The target was an HTH dtxR-type domain-containing protein from Bacillota, possibly a single domain of it.

Target sequence: MKLHASGEDYLEAILMLQKKSGMVRSVDLARHMGFSKPSISHAVGVLRDGGFLTVDKDGFLHLTDIGREIAEKIYERHRFFTEQLVAAGVDQETAEQDACRIEHAISEESFQKLKDALRKEGDDMGN

Starting minibinder sequence: HVKLYPKGGNFFTLYYDGDKYILQAIYNDDTDEYDVDLMMSTAEEDDEEVIEMLKEIVKEYLNQ

In silico complex, binder last:
């Protein structure tokens, strides 16, 4: 099973909540993403069956190695684009919304090359 | 052709040309339309025309 943008959003959200709160249940994910409980329940089932997460005995969600790798890549892109857009003068809320759209569209190769190029310009102090 | 199976939570499993596609529909109150996104598929290559066709099939199902 190949994961697409909608599925990546779930994994990124789980990672972000784990970083923020430590332990994540389906209700936390539903509240964070603004989705209904049935939608989250089905999504968690699909992601578990696909091998991207597990649900423990207490109902907490845990990313597998593959799920975490995907979530970490998407999260890195989200932070990078949000930070660059804010630095360019975009308000925080708009920057986050735009970053959410960009993070799924960009290839890993393009992202790494862009990140390197923009950080070199920032390091040059020429802006 | 396309086989469509509703799965609850506004999720849909579609089968097309030997591949399985899992789509999620979210109702947009601002536009009075469903936004449909691809969550997962068995397809090895991304065919944007196929994906958009499947999204439209889900929207048509929901608007009937």
């Amino acid at each position: 099973m190949k994961l697409h943008a909608s599925g990546e959003d779930y994994l990124e959200a789980i990672l972000m909540l784990q970083k923020k709160s430590g332990m994540v249940r389906s209700v936390d994910l539903a509240r964070h993403m603004g989705f209904s409980k049935p939608s989250i329940s089905h999504a968690v089932g699909v992601l578990r069956d696909g091998g991207f997460l597990t649900v423990d005995k207490d109902g907490f969600l845990h990313l597998t190695d593959i799920g975490r790798e995907i979530a970490e890549k998407i999260y890195e892109r989200h932070r990078f684009f949000t930070e660059q857009l804010v630095a360019a003068g975009v308000d925080q809320e708009t920057a986050e919304q735009d970053a959410c759209r960009i993070e799924h569209a960009i290839s890993e190769e393009s992202f790494q090359k862009l990140k390197d190029a923009l950080r070199k310009e920032g390091d040059d102090m020429g802006n | 052709h396309v086989k469509l199976y509703p799965k609850g939570g506004n999720f849909f499993t579609l089968y097309y040309d030997g591949d399985k596609y899992i789509l999620q529909a979210i109702y947009n109150d601002d536009t009075d339309e469903y936004d449909v996104d691809l969550m997962m598929s068995t397809a090895e290559e991304d065919d944007e025309e196929v994906i958009e066709m499947l999204k439209e099939i889900v929207k048509e199902y929901l608007n009937q």

None of these binders was made or assayed, and all structures and binding effects are predictions.

The first step changed M to F at position 40 of the starting design, which served as the template, meaning the best design so far. M40, on the binder's fourth strand, lay against target residues M1, L3, V46 and F52. The variant was predicted to bind more weakly. It could not be placed on the target with confidence, so its contacts were unknown, but a rigid ring may have fitted this hydrophobic patch less well than flexible methionine.

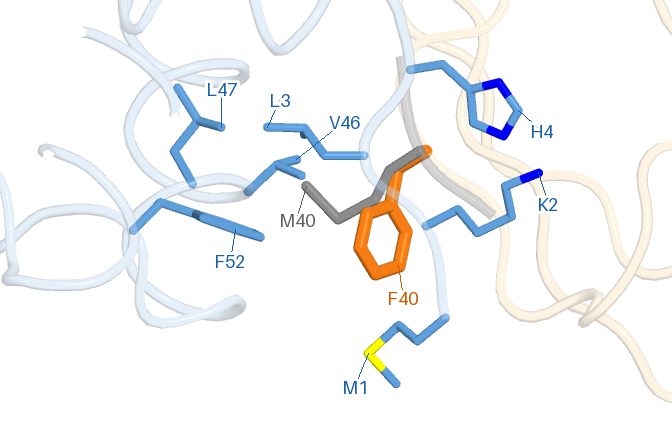
M to F at position 40, with the old side chain in gray, the new one in orange and target residues, including M1, L3, V46 and F52, in blue. In every panel, a dashed line is a polar contact in that particular model; the discussion ignores those that don't recur across predictions.

Step 2 substituted the same methionine, M to Y at position 40. Predicted affinity decreased, and again no reliable binding mode emerged. Tyrosine adds a hydroxyl to the ring, which may have brought the cost of burying a polar group without improving the shape.

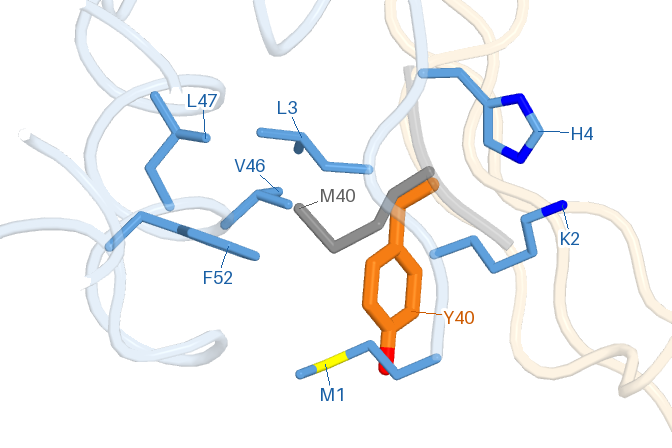
M to Y at position 40, with target residues including M1, L3, V46 and F52.

Step 3 tried M to W at position 40, facing the same nonpolar target residues. By the model, this design was less likely to bind. Its placement was also uncertain, though the similar results for F, Y and W suggested that the patch did not readily accommodate aromatic bulk.

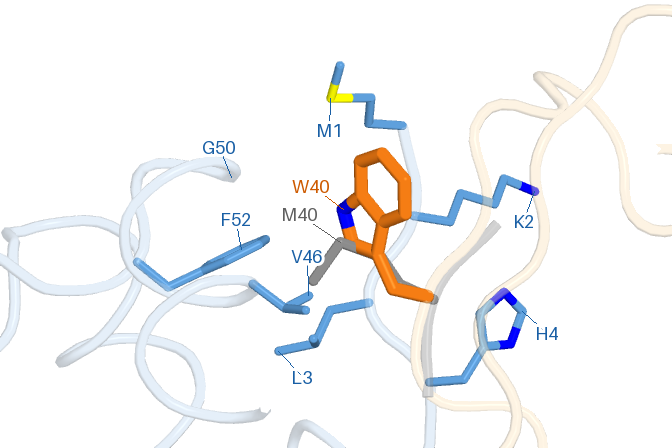
M to W at position 40, shown near target M1, L3, V46, G50 and F52.

Step 4 replaced that methionine with a polar residue, M to Q at position 40. The predicted effect was strongly negative, and the template kept M40. There was no dependable structure to inspect. Glutamine resembles methionine in length and flexibility, so the larger penalty suggested that hydrophobic character mattered here even more than shape.

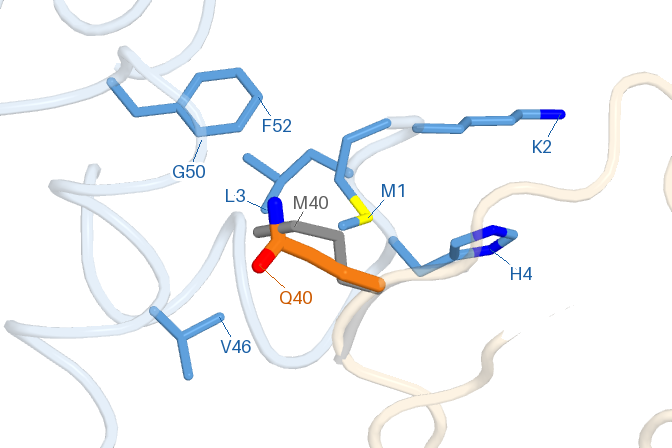
M to Q at position 40, shown near target M1, L3, V46, G50 and F52.

Step 5 made L to I at position 38, also on the fourth strand. L38 rested against target H4 and shared a backbone hydrogen bond with target S6. Predicted affinity was essentially unchanged, and the substitution was not kept. Isoleucine retained the H4 contact without the backbone bond, which suggested that either side chain would serve and that this bond was dispensable.

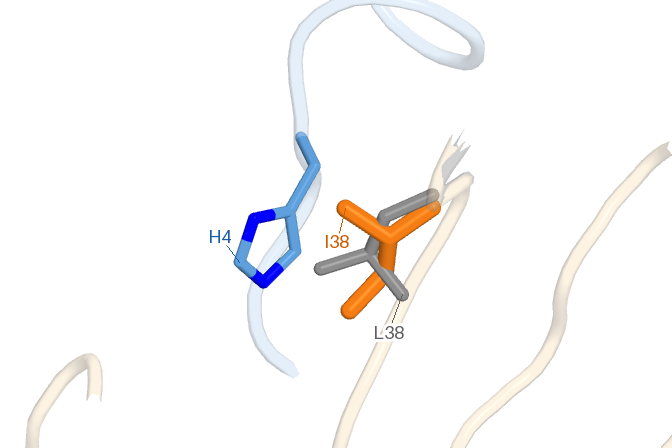
L to I at position 38, beside target H4.

Step 6 changed D to H at position 37, where the aspartate only grazed target S6. The design was predicted to bind more tightly and became the template. Histidine made equally little contact with S6, while binder Q24 lost its hydrogen bond to that serine and binder M39 lost its contact with it. These contacts did not explain the gain, although removing a negative charge may have contributed.

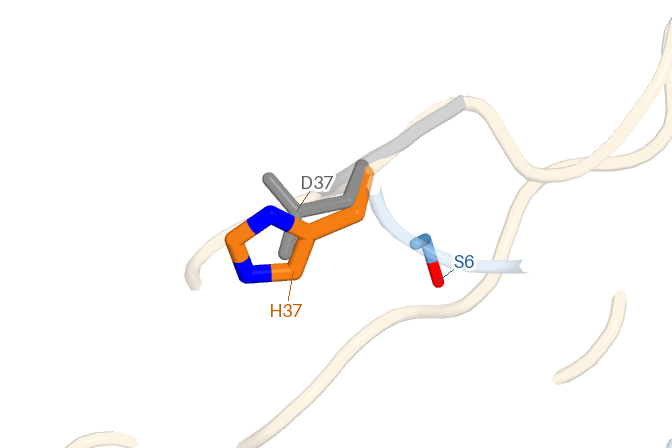
D to H at position 37, beside target S6.

Step 7 reversed a charge on the first strand with K to E at position 7. The lysine had lain against target H42. Predicted affinity increased, and E7 joined H37 in the template. Glutamate stayed against H42, and binder M39 regained its contact with target S6. An acidic side chain may be a better neighbor than lysine for a histidine that can carry positive charge, though no salt bridge was modelled.

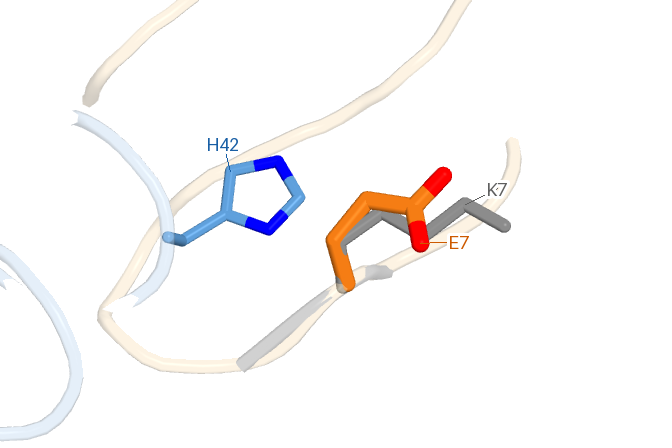
K to E at position 7, beside target H42.

Step 8 combined H to P at position 1, L to M at position 4 and E to I at position 45. Binder positions 1 and 45 were in loops and position 4 was on the first strand, and none touched the target consistently. The predicted effect was neutral, so the template stayed as it was. The new residues formed no lasting contacts either, which was probably why they made little difference together.

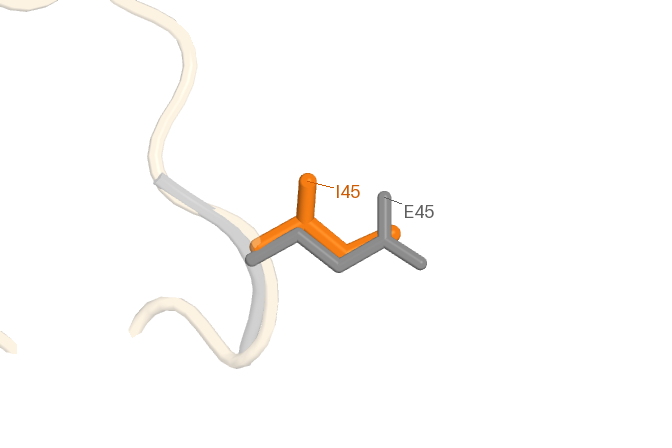
E to I at position 45, with no target residue near enough to be drawn.

Step 9 made Q to E at position 24, on the third strand, where glutamine formed a hydrogen bond with target Y10. The variant was predicted to bind much more weakly and was dropped. Glutamate nevertheless formed hydrogen bonds with target S6 and Y10 and lay against Y10, while binder I22 lost contact with target M1. One plausible explanation was that bonds to neutral partners could not repay the cost of taking a charged carboxylate out of water.

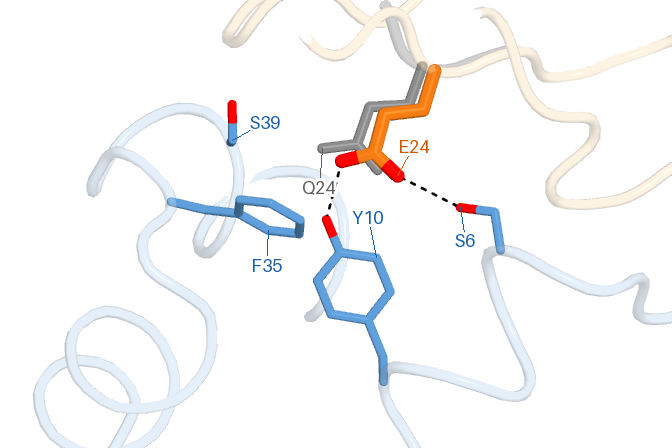
Q to E at position 24, with target S6, Y10, F35 and S39.

Step 10 introduced a side chain on the first strand, G to E at position 8. The glycine had only brushed target H42. By the model, the design was about as likely to bind as the template, and it was not adopted. Glutamate also stayed at the margin of H42, apparently too peripheral to add much, and binder M39 lost its contact with target S6.

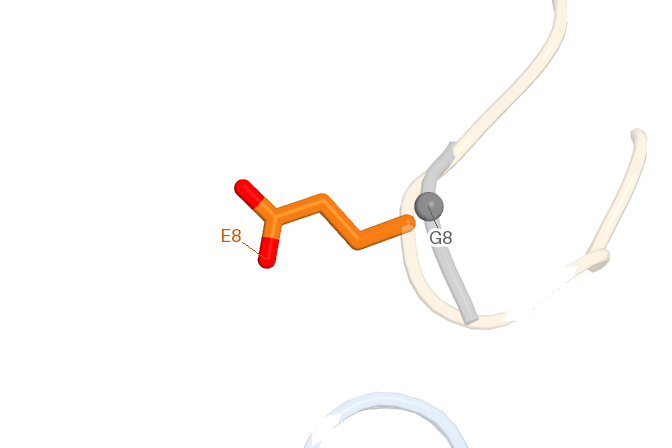
G to E at position 8, with no target residue close enough to appear.

Step 11 brought together G to E at position 8, I to V at position 26 and E to I at position 45. In the template, G8 skimmed target H42, I26 on the third strand met target F35, and E45 had no stable partner on the target. The predicted effect was positive, and all three substitutions entered the template.

E8 lightly touched target P38 and H42, V26 kept the F35 contact, and I45 made no consistent contact. The smaller valine may have sat more comfortably against the aromatic ring, and the other two substitutions had appeared in neutral steps. However, valine was never tried alone, so the gain could only be assigned to the combination.

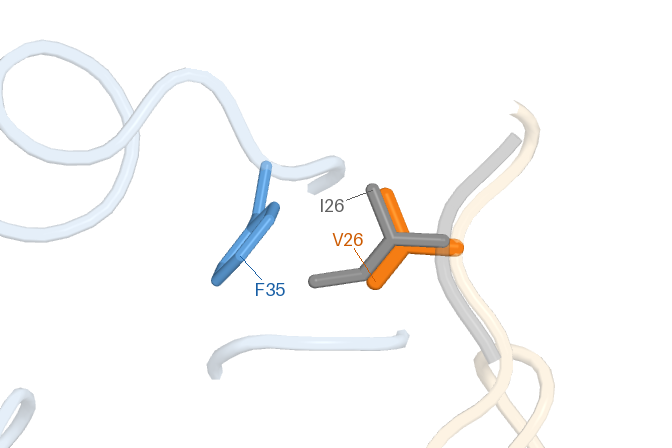
I to V at position 26, beside target F35.

Step 12 changed E to F at position 7, I to V at position 22 and D to N at position 46. E7 had contacted target H42, I22 on the third strand had contacted target V46, and the loop residue D46 had formed a salt bridge with target K2. Predicted affinity decreased sharply, and the set was discarded. F7 and V22 kept the same partners, while N46 made a hydrogen bond to K2 in place of the salt bridge. Losing the charge pair was a plausible cause, but the missing acid at position 7 or looser packing at position 22 could also have mattered.

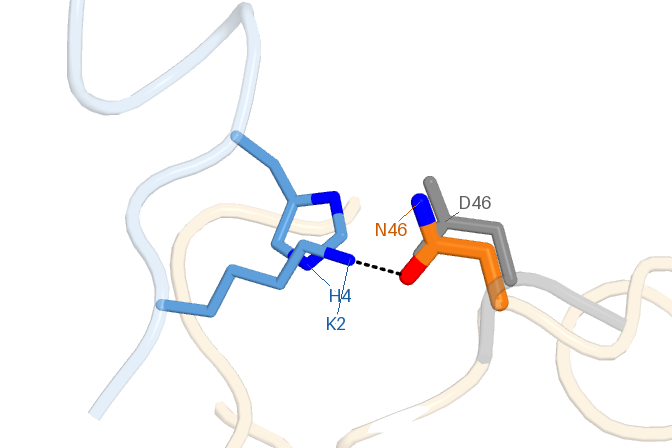
D to N at position 46, with target K2 and H4.

Step 13 altered a stretch of the fourth strand: L to P at position 38, M to F at position 39 and M to F at position 40. L38 touched target H4, and M40 occupied its hydrophobic patch. Between them, M39 shared a backbone hydrogen bond with target H4 and nestled among target S6, G7, Y10, A43, V46 and L47. By the model, this variant was far less likely to bind, and the template was retained.

P38 kept the H4 contact and added a backbone bond to target S6, and F39 kept all of methionine's partners. F40 touched target M1, K2 and V46 but no longer L3 or F52, and binder T42 lost target M1. Binder Q24 and D46 gained contacts. The ring at position 40 had already been unfavorable alone, and crowding by a second ring or strain from proline in a strand may have added to the penalty.

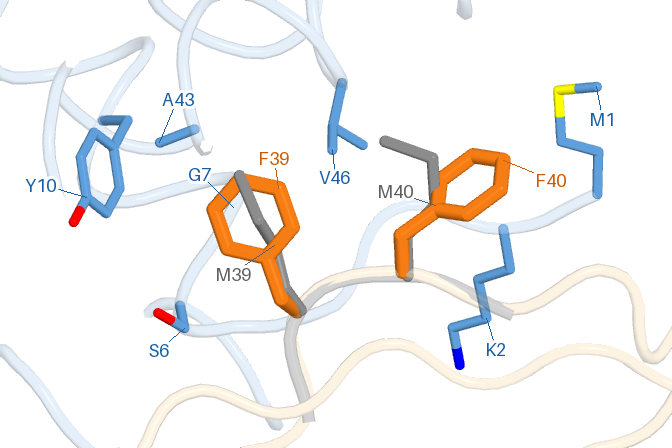
M to F at positions 39 and 40, with target M1, K2, S6, G7, Y10, A43 and V46.

Step 14 made L to Q at position 38, where leucine leaned on target H4. The design was predicted to bind more weakly, so leucine stayed. Glutamine kept that contact and added a hydrogen bond to H4 and a backbone bond to target S6, and binder Q24 also bonded to S6. As isoleucine had been tolerated here, the position seemed to prefer a nonpolar side chain, with the new hydrogen bonds perhaps only replacing ones made to water.

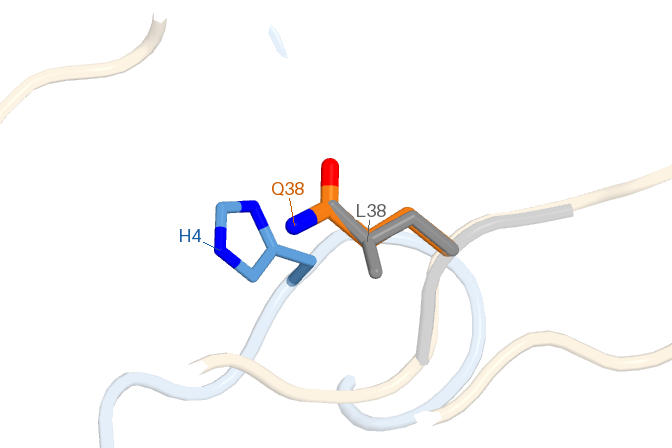
L to Q at position 38, beside target H4.

Step 15 combined E to K at position 7, F to H at position 11 and A to S at position 43. E7 lay against target H42, and F11 on the second strand covered S39, H42 and A43 of a target helix. The binder's own A43, in a loop, just reached target K2. The predicted effect was strongly negative, and none of the substitutions was carried forward.

K7 had no persistent target contact, and S43 remained marginal. H11 kept the helix contacts and also touched and hydrogen-bonded to target Y10. Nearby, binder E8 engaged target H42, and the backbone bond to target S39 shifted from binder G9 to N10. Binder M40 lost target L3, and binder T42 lost target M1. Undoing the favorable change from step 7 and making the ring at position 11 more polar may both have hurt, but their shares could not be separated.

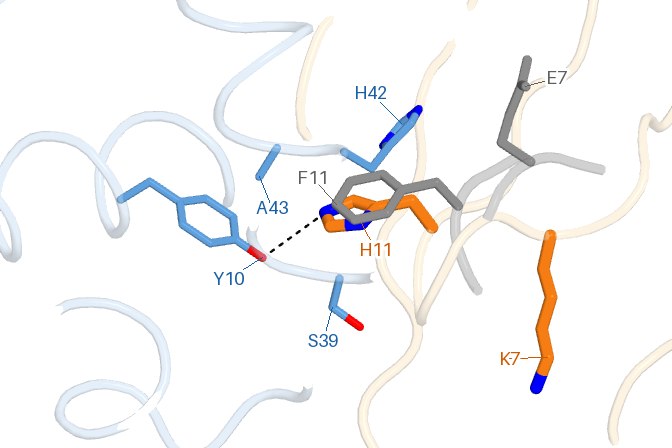
F to H at position 11 and E to K at position 7, with target Y10, S39, H42 and A43.

Step 16 changed only F to I at position 11, replacing the ring that lay over target S39, H42 and A43. Predicted affinity decreased steeply, and F11 was retained. Isoleucine reached the same residues, while binder M39 lost target V46 and binder Q24 gained packing against target Y10. A smaller, branched side chain probably could not cover the helix as the flat ring had, and it may have unsettled the neighboring packing.

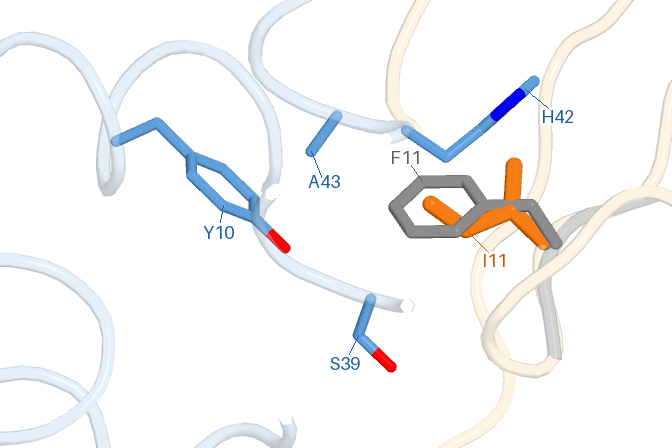
F to I at position 11, with target Y10, S39, H42 and A43.

Step 17 made S to T at position 41, on the fourth strand. The serine shared a backbone hydrogen bond with target K2 and also hydrogen-bonded to target H4. The variant was predicted to bind more weakly and was not kept. Threonine preserved the backbone bond but lost the bond to H4, which paired with binder D46 instead. Its extra methyl group may have turned the hydroxyl away from the histidine.

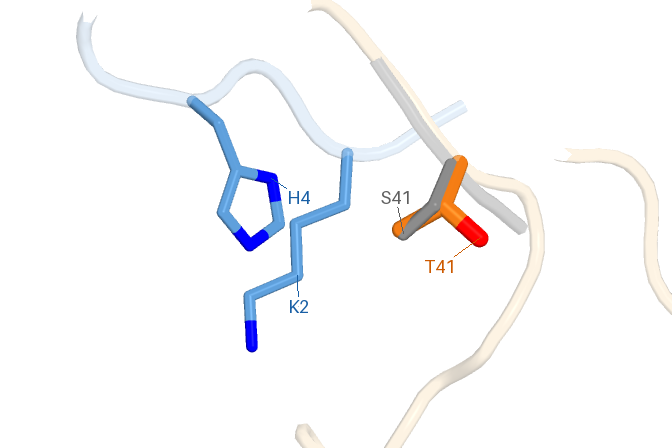
S to T at position 41, with target K2 and H4.

The best design overall was the template from step 11, which had a confidently modelled interface and was predicted to bind much more tightly than the starting design. It carried K to E at position 7, G to E at position 8, I to V at position 26, D to H at position 37 and E to I at position 45.

Final sequence: HVKLYPEEGNFFTLYYDGDKYILQAVYNDDTDEYDVHLMMSTAEIDDEEVIEMLKEIVKEYLNQ

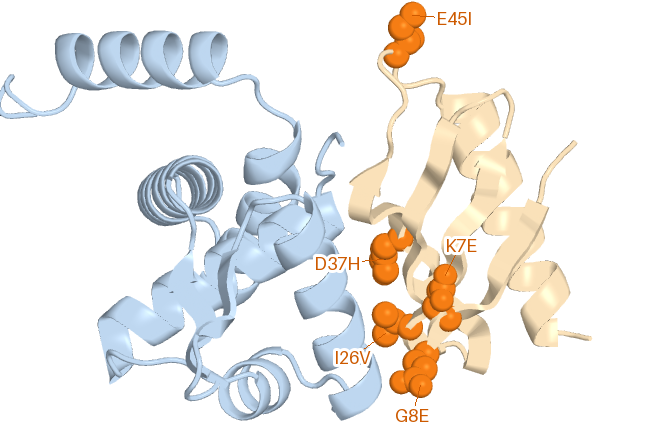
The whole final complex, with the target in pale blue, the binder in pale orange and the side chains that differ from the start as orange spheres.

For this target, the predictions favored a binder whose fourth strand paired with the backbone of target K2 and H4 through positions 41 and 39, with M39 and M40 filling the largely hydrophobic surface alongside. They favored a nonpolar L or I at position 38, serine at 41 for its bond to target H4, phenylalanine at 11 against the target helix, and neutral glutamine at 24 beside target Y10. At the edges, glutamate was preferred to lysine at position 7, and histidine to aspartate at 37. The best design also held aliphatic residues at 22 and 26 against target V46 and F35, and aspartate at 46 opposite target K2, although these positions, like 39, were never varied alone.

The predictions argued against aromatic residues or glutamine at position 40, a negative charge at 24, isoleucine at 11, glutamine at 38 and threonine at 41. Extra hydrogen bonds were a poor guide at positions 24 and 38, where they came with added charge or polarity and with lower predicted affinity.